# A nanobody against a bacterial PAS domain, side chain by side chain

The target, from a PAS domain-containing protein of Pseudomonadota: MQSFDAISTAALHGMDDAGLDALSYGVIGLDRNGLVVVYNATEAALAGLSRSRVVGGQFFDNIAQCMNNFMVAQRFEDEPELDAVIDFVLTLRMKPTPVKLRLLQTRDVPLRYVLVERDLAGR

The starting nanobody (VHH): EVQLVESGGGLVQAGGSLRLFCAASGFTVSDYEIAWLRQAPGKRREWVALIQASGTIYYADSVKDRFTISRDNAKNTVSLQMNSLKPEDTAIYFCARKLSSRKVLWGQGTQVTVSS

This is the structural model for those sequences.
């Protein structure tokens, strides 16, 4: 199950870069300290941020400060088992973009995942 | 020194209303996202409402249409109007501001108890 609504943390963790890059939605994988480990090609293209500049950076503190709030970043600190879909306005590079975010974390997978689905209707 | 202090909690019957207040000192509330969270007995602390510096407001689904967050910049306060209260709204309510992705400034909390 690779769909935005159905994919699991285990499935994401088991994918290689080619598999992650083939997904139609953005995938951001963070270690438990908030450093970016995974940033798939779909997210890099749609956010307009290069993978090489994002990986290894502090995601919520330095890269996506619009998500450094109680709806997104704090939930990862508070909920060791997390699977939530929220409507959000992404303001990366000062361009407001309505998205769906899916926040995923389980105790048995070392990465936290933020999935980003943009409504690109008819695309 | 930065500080948040909650007030306005109490005992109320189901269907009733309460208004909570969060007073900030040491910083300007309009410069930051301020959130209300609650912790029911035996439960994790959960966010219920927030107001961003921009004035954008979000609610958790469980309180949407019953709770209203507002900000008074002249008094440097944020308030939470809670209507149509249910027993499951019983909790300690905290106001909060993030200091970083992993650090939060918390108030002391104010108890809200909703009886049937």
């Amino acid at each position: 199950m690779q769909s935005f609504d159905a994919i699991s943390t285990a499935a994401l963790h088991g994918m290689d870069d080619a598999g992650l890059d083939a997904l139609s939605y953005g995938v951001i994988g963070l270690d438990r300290n908030g450093l970016v480990v995974v940033y798939n090609a779909t997210e890099a293209a749609l956010a307009g941020l290069s993978r090489s500049r994002v990986v290894g950076g502090q995601f919520f503190d330095n890269i996506a400060q619009c998500m450094n709030n109680f709806m997104v970043a704090q939930r990862f600190e508070d909920e060791p088992e997390l699977d939530a879909v929220i409507d959000f306005v992404l303001t990366l590079r000062m361009k407001p973009t309505p998205v769906k975010l899916r926040l995923l974390q389980t105790r048995d997978v070392p990465l936290r995942y933020v999935l980003v689905e943009r409504d690109l209707a008819g695309r | 020194e930065v500080q948040l202090v909650e007030s306005g909690g109490g005992l109320v019957q189901a269907g009733g209303s309460l208004r909570l207040f969060c007073a900030a000192s040491g910083f300007t509330v309009s410069d930051y996202e301020i959130a209300w969270l609650r912790q029911a007995p035996g439960k994790r602390r959960e966010w219920v409402a927030l107001i961003q510096a921009s004035g954008t407001i979000y609610y958790a689904d469980s309180v949407k249409d019953r709770f209203t967050i507002s900000r008074d910049n002249a008094k440097n306060t944020v308030s939470l109007q809670m209507n149509s209260l249910k027993p499951e709204d019983t909790a300690i309510y905290f106001c909060a501001r993030k200091l970083s992705s992993r650090k939060v400034l918390w108030g002391q909390g104010t108890q809200v108890t909703v009886s049937s």

The site centred on a target loop running from Asn68 to Met71, flanked by helical residues such as Gln74 and Glu77 and a strand carrying Phe88 and Val89. In the starting model, the nanobody's Ala35, Leu37, Trp47, Ala96, Lys98 and Val104 gathered around target Phe70.

All structures and binding outcomes here were computed, not measured. Numbering is sequential along each chain and follows no antibody scheme. Each design was made from, and compared with, the best one so far, called the reference.

## CDR3 and CDR1 at the Phe70 loop

Lys98Gln, in CDR3, decreased predicted affinity. The lysine had lain along target Asn68, Asn69 and Phe70 and hydrogen-bonded to Gln74. Glutamine is shorter and uncharged and may have been unable to do both jobs, but the design could not be placed reliably on the target.

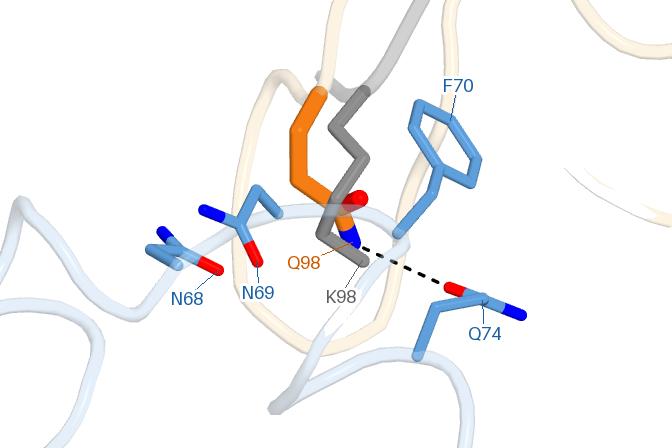
Lys98Gln beside target Asn68, Asn69, Phe70 and Gln74, with the old side chain gray, the new one orange and target residues blue. Dashes in these pictures mark polar contacts in a single prediction; a bond that most other predictions lack is treated as absent in the text.

Ala96Phe/Ser100Tyr/Val104Met was predicted to impair binding severely. In the reference, Ala96 and Val104 rested against target Phe70, while Ser100 only grazed target Asp61 and Asn68. Three larger side chains in CDR3 may have crowded the site, though without a dependable model of the complex no single change could be blamed.

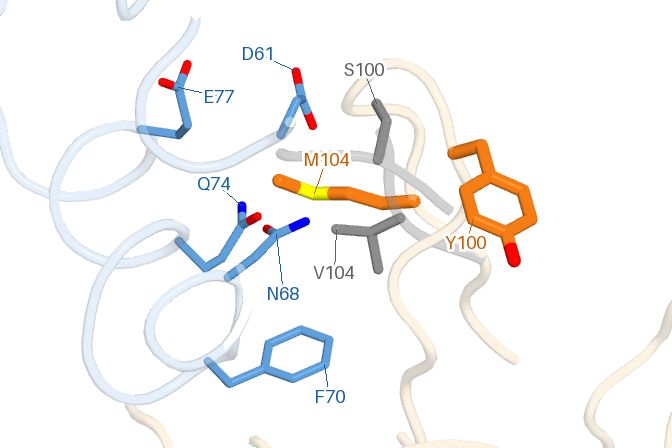
Ser100Tyr and Val104Met, superposed on the reference pose, near target Asp61, Asn68, Phe70, Gln74 and Glu77.

Glu33Thr, in CDR1, outperformed the starting design in silico and became the reference. Glutamate had contacted target Asn69 and hydrogen-bonded to the Phe70 backbone, whereas threonine hardly reached Asn69. Elsewhere, binder Leu50 met target Asn69, Gln52 bonded to the target's Cys66 backbone and Tyr58 reached target Phe88, while framework Arg44 left target Pro80 and the like-charged Arg107. A smaller, neutral residue probably let the nanobody settle with CDR2 closer in.

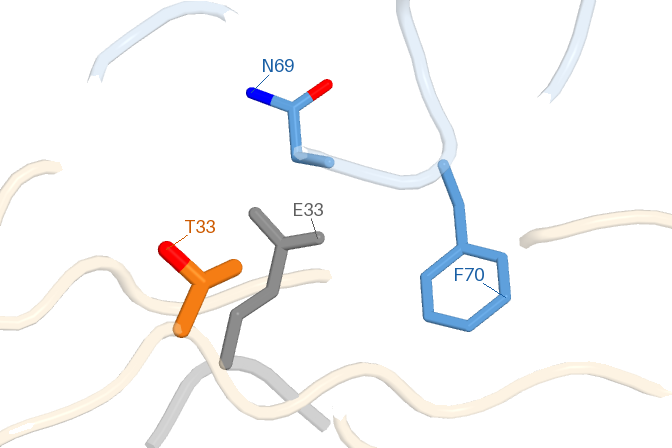
Glu33Thr beside target Asn69 and Phe70.

## The tip of CDR3

With Leu99Ile/Ser101Leu/Arg102Lys, predicted affinity increased, and all three changes were carried forward. Position 99 made no lasting contact in either form. Leu101 gave up serine's side-chain hydrogen bond to target Asp61, kept the backbone one, and added packing against Phe60, Ala73 and Glu77. Lys102 retained arginine's salt bridge to target Glu77 and traded a hydrogen bond with Asn33 for one with the Arg32 backbone, although it lay near the target's positive Arg112. The leucine's nonpolar packing was a plausible source of the gain, but it was not tested alone.

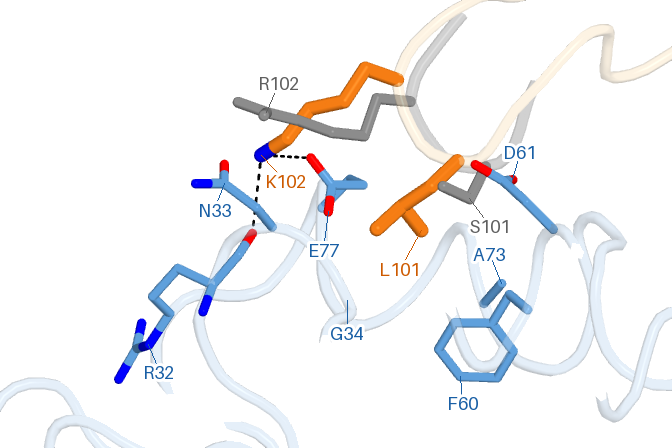
Ser101Leu and Arg102Lys among target Arg32, Asn33, Phe60, Asp61, Ala73 and Glu77.

## Around the Phe70 ring

Lys98Ile underperformed the reference in silico by a wide margin. Isoleucine still touched target Asn69 and Phe70 but lost Asn68 and the hydrogen bond to Gln74. Binder Ala35 and Ala96 came away from Phe70, and Leu101 from target Phe60. New contacts, including a salt bridge from binder Arg44 to target Asp78, did not compensate. The short, branched side chain apparently disturbed how the whole nanobody sat.

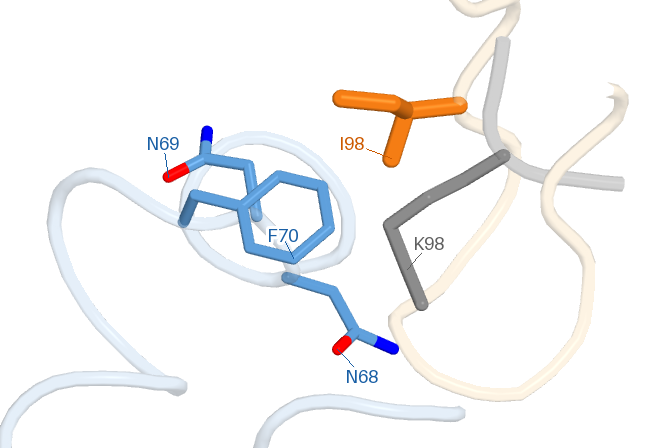
Lys98Ile near target Asn68, Asn69 and Phe70, with the old binder superposed on the new pose.

Ala35Pro, in CDR1, was predicted to impair binding. Both residues lay against target Phe70, so the contacts offered no explanation. Proline lacks a backbone NH and restricts the chain, which may have strained this part of the nanobody.

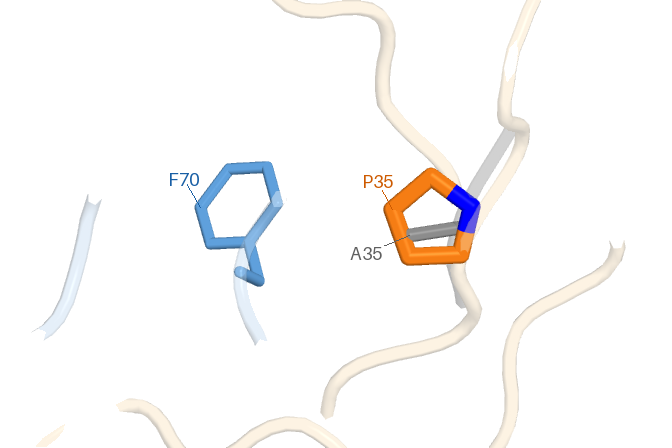
Ala35Pro beside target Phe70.

## The flanks of the site

Predicted affinity increased with Thr56Ile, in CDR2, and this design became the reference. Threonine had found no steady partner, but isoleucine leaned on Val89 in the target strand. Both are beta-branched, so exchanging the hydroxyl for an ethyl group probably added hydrophobic contact at little cost to the backbone.

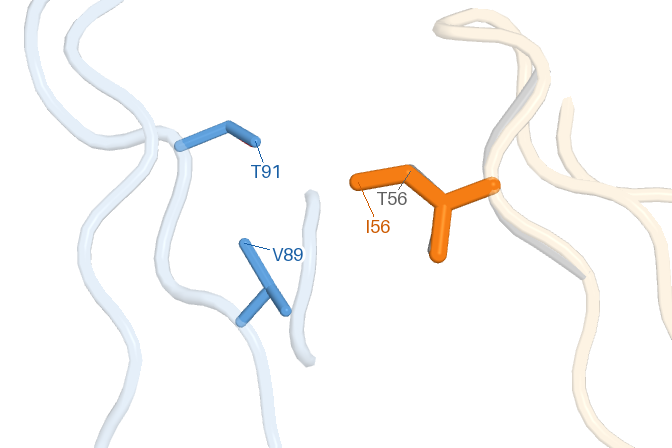
Thr56Ile beside target Val89 and Thr91.

Ile56Thr/Leu101Ser/Lys102Arg, which restored three starting residues, sharply decreased predicted affinity. Position 56 let go of target Val89. Ser101 regained its side-chain bond to target Asp61 and still touched Phe60, but no longer covered Asn33, Ala73 or Glu77. Arg102 bonded to target Asn33 and lay against Glu77 without a salt bridge. Ile99 was still present, so it evidently could not sustain the earlier gains by itself.

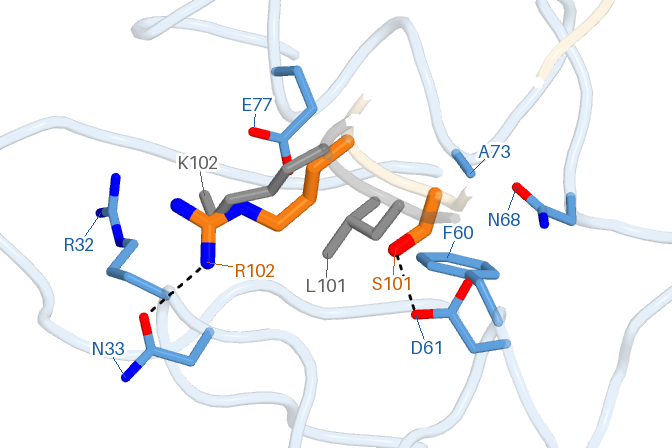
Leu101Ser and Lys102Arg among target Arg32, Asn33, Phe60, Asp61, Ala73 and Glu77.

## CDR2 and the Phe88 strand

Gln52Met left predicted affinity essentially unchanged, and the reference stood. Glutamine's hydrogen bond to the target's Cys66 backbone gave way to methionine packing against Cys66 and Phe88, while binder Leu50 slipped off target Asn69. It looked like an even trade of polar for nonpolar contact.

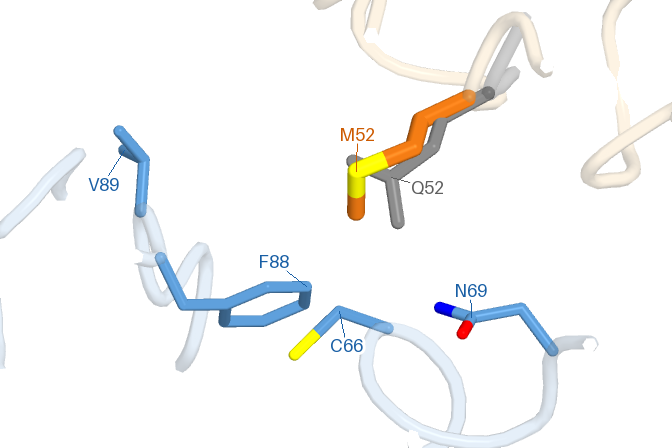
Gln52Met near target Cys66, Asn69, Phe88 and Val89.

Gln52Met/Ala53Gly/Tyr58Phe performed on a par with the reference in silico and was not kept. Met52 made the same exchange as before, and position 53 had no stable contact either way. Phe58 held on to target Met71 and Phe88 and, lacking tyrosine's hydroxyl, packed against Val89 instead of bonding to its backbone. Binder Thr33 also closed on target Asn69. The gains and losses seemed to cancel.

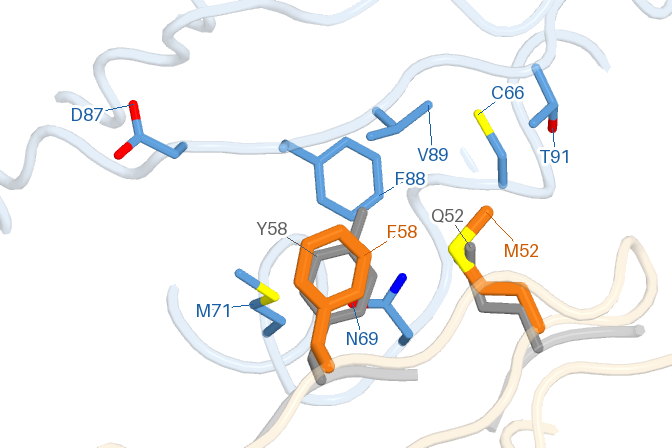
Gln52Met and Tyr58Phe near target Cys66, Met71, Phe88 and Val89.

Tyr58Gln was predicted to impair binding greatly. Glutamine still reached target Met71 and Phe88, but the hydrogen bond moved from the backbone of Val89 to that of Asp87. Binder Gln52 lost its bond to target Cys66, while Leu50 picked up target Met71. Since phenylalanine had been tolerated at 58, albeit alongside other changes, the broad aromatic ring probably mattered more than a hydrogen bond.

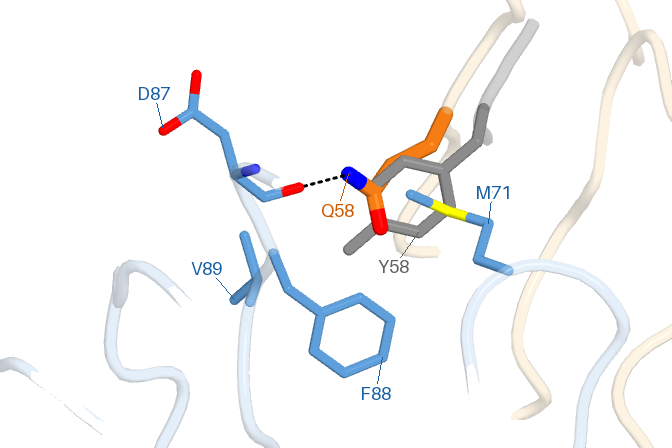
Tyr58Gln beside target Met71, Asp87, Phe88 and Val89.

## CDR1 and CDR2 near Cys66

Thr33Ile/Ala35Gln/Ser100Asn underperformed in silico. Ile33 lay against target Cys66 and Asn69, where threonine had only brushed Asn69, and binder Gln52 also packed against Cys66. Gln35 kept alanine's contact with target Phe70, adding Asn69 and a bond to the Phe70 backbone. Position 100 stayed peripheral. However, binder Ala96 lost target Phe70, and Lys102 lost target Asn33. The bulkier CDR1 residues may have made their contacts at the expense of the fit of CDR3.

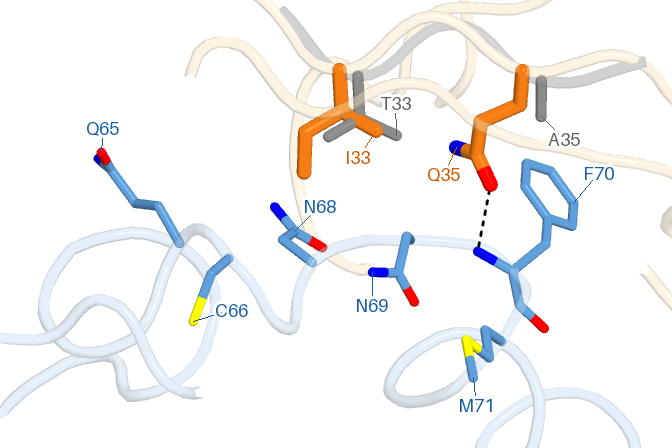
Thr33Ile and Ala35Gln near target Cys66, Asn69, Phe70 and Met71.

Gln52Met/Tyr58Phe/Arg97Tyr was predicted to improve binding and became the reference. Met52 and Phe58 again replaced bonds to the target backbone with packing across Cys66, Met71, Phe88 and Val89. In CDR3, Tyr97 just skimmed target Phe70, where arginine had made no consistent contact. Binder Thr33, Lys98 and Lys102 gained packing against target Asn69, Gln74 and Glu77 respectively, though Lys102 left target Asn33.

This design differed from the neutral Gln52Met/Ala53Gly/Tyr58Phe in both keeping Ala53 and carrying Tyr97. The tyrosine may have helped shape CDR3, or the glycine may have loosened CDR2 and masked a benefit. The comparison could not separate the two.

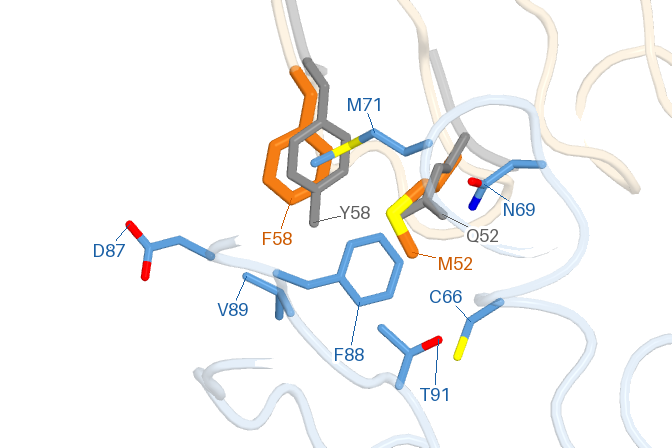
Gln52Met and Tyr58Phe with target Cys66, Asn69, Met71, Phe88 and Val89.

## CDR3 between Asn68 and Gln74

Lys98Thr/Ser100Asn/Val104Tyr brought a large decrease in predicted affinity. Lysine had stretched across target Asn68, Asn69, Phe70, Ala73 and Gln74, whereas threonine scarcely met Asn68 and Phe70 and made no bond to Gln74. Tyr104 kept valine's contact with target Phe70 and added Gln74, and Asn100 remained at the margin. Binder Thr33 lost target Asn69, and Leu101 lost target Asn33 and Ala73. Given the earlier single changes at 98, losing the lysine was the likeliest cause, though the tyrosine may have contributed.

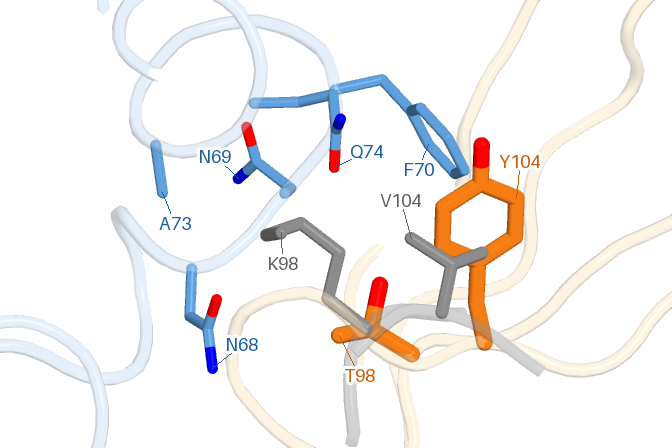
Lys98Thr and Val104Tyr near target Asn68, Asn69, Phe70, Ala73 and Gln74.

Ser100Asn alone made no appreciable difference to predicted affinity and was not adopted. Either small polar residue made only glancing contact with target Asp61 and Asn68. This suggested that the losses in earlier designs containing it came from their other changes.

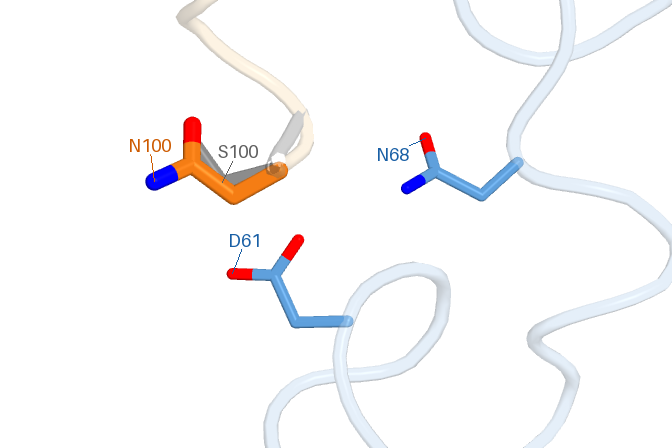
Ser100Asn beside target Asp61 and Asn68.

Lys98Tyr/Ser100Asn/Leu101Val heavily underperformed the reference in silico. Tyrosine preserved most of lysine's contacts, including the bond to target Gln74, but missed Ala73, and position 100 was as peripheral as before. Val101 kept target Ala73 and Glu77 while losing Asn33, Phe60 and its backbone bond to Asp61. Binder Met52 left target Phe88, and Lys102 lost its bond to target Arg32 and its packing against Glu77. A new backbone bond from binder Ile99 to target Asn68 did not offset this. The rigid ring at 98, the shorter residue at 101, or both could have been responsible.

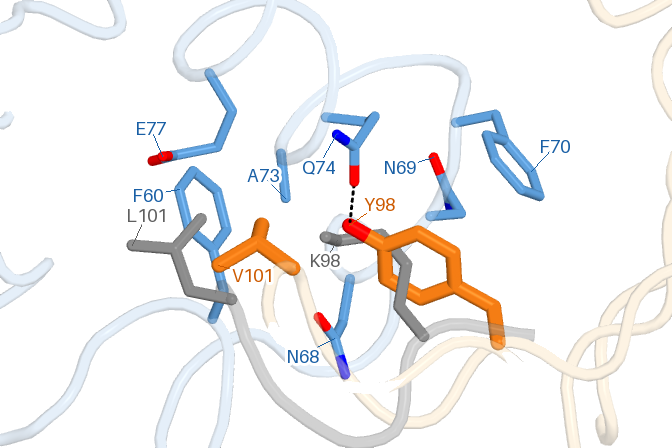
Lys98Tyr and Leu101Val among target Phe60, Asn68, Phe70, Ala73, Gln74 and Glu77.

## The whole interface

The best design overall carried Glu33Thr/Gln52Met/Thr56Ile/Tyr58Phe/Arg97Tyr/Leu99Ile/Ser101Leu/Arg102Lys. It far outperformed the starting nanobody in silico, and its interface was modelled with confidence.

Its sequence: EVQLVESGGGLVQAGGSLRLFCAASGFTVSDYTIAWLRQAPGKRREWVALIMASGIIFYADSVKDRFTISRDNAKNTVSLQMNSLKPEDTAIYFCAYKISLKKVLWGQGTQVTVSS

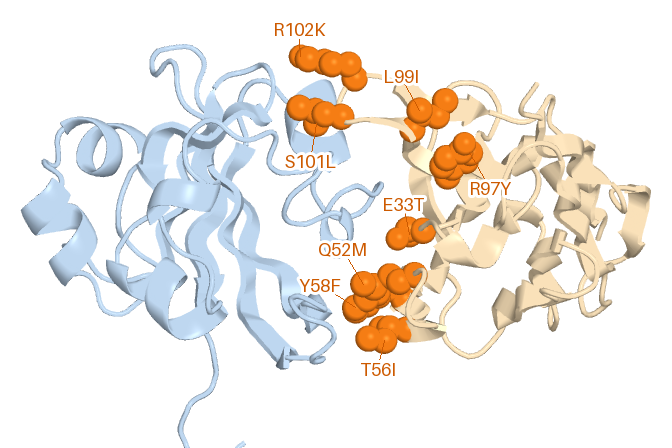
The final complex, with the target pale blue, the nanobody pale orange and side chains that differ from the start as orange spheres.

The predictions favored a binder that cradled target Phe70 with nonpolar side chains: Ala35, Leu37, Trp47, Ala96, Val104 and Trp106. Beside these, they favored a small, neutral threonine at 33 and a lysine at 98, long and flexible enough to follow the target loop and bond to Gln74.

On one flank, the preferred designs placed Leu101 over target Phe60 and Ala73, with its backbone bonded to Asp61, and paired Lys102 with target Glu77. On the other, they set a hydrophobic Ile56 against target Val89 and an aromatic ring at 58 against target Met71 and Phe88. Binder position 52 accepted glutamine or methionine, and 100 accepted serine or asparagine.

The predictions argued against replacing Lys98, putting proline at 35 or giving up the ring at 58. They also disfavored combinations that shortened Leu101 or enlarged the small residues around target Phe70.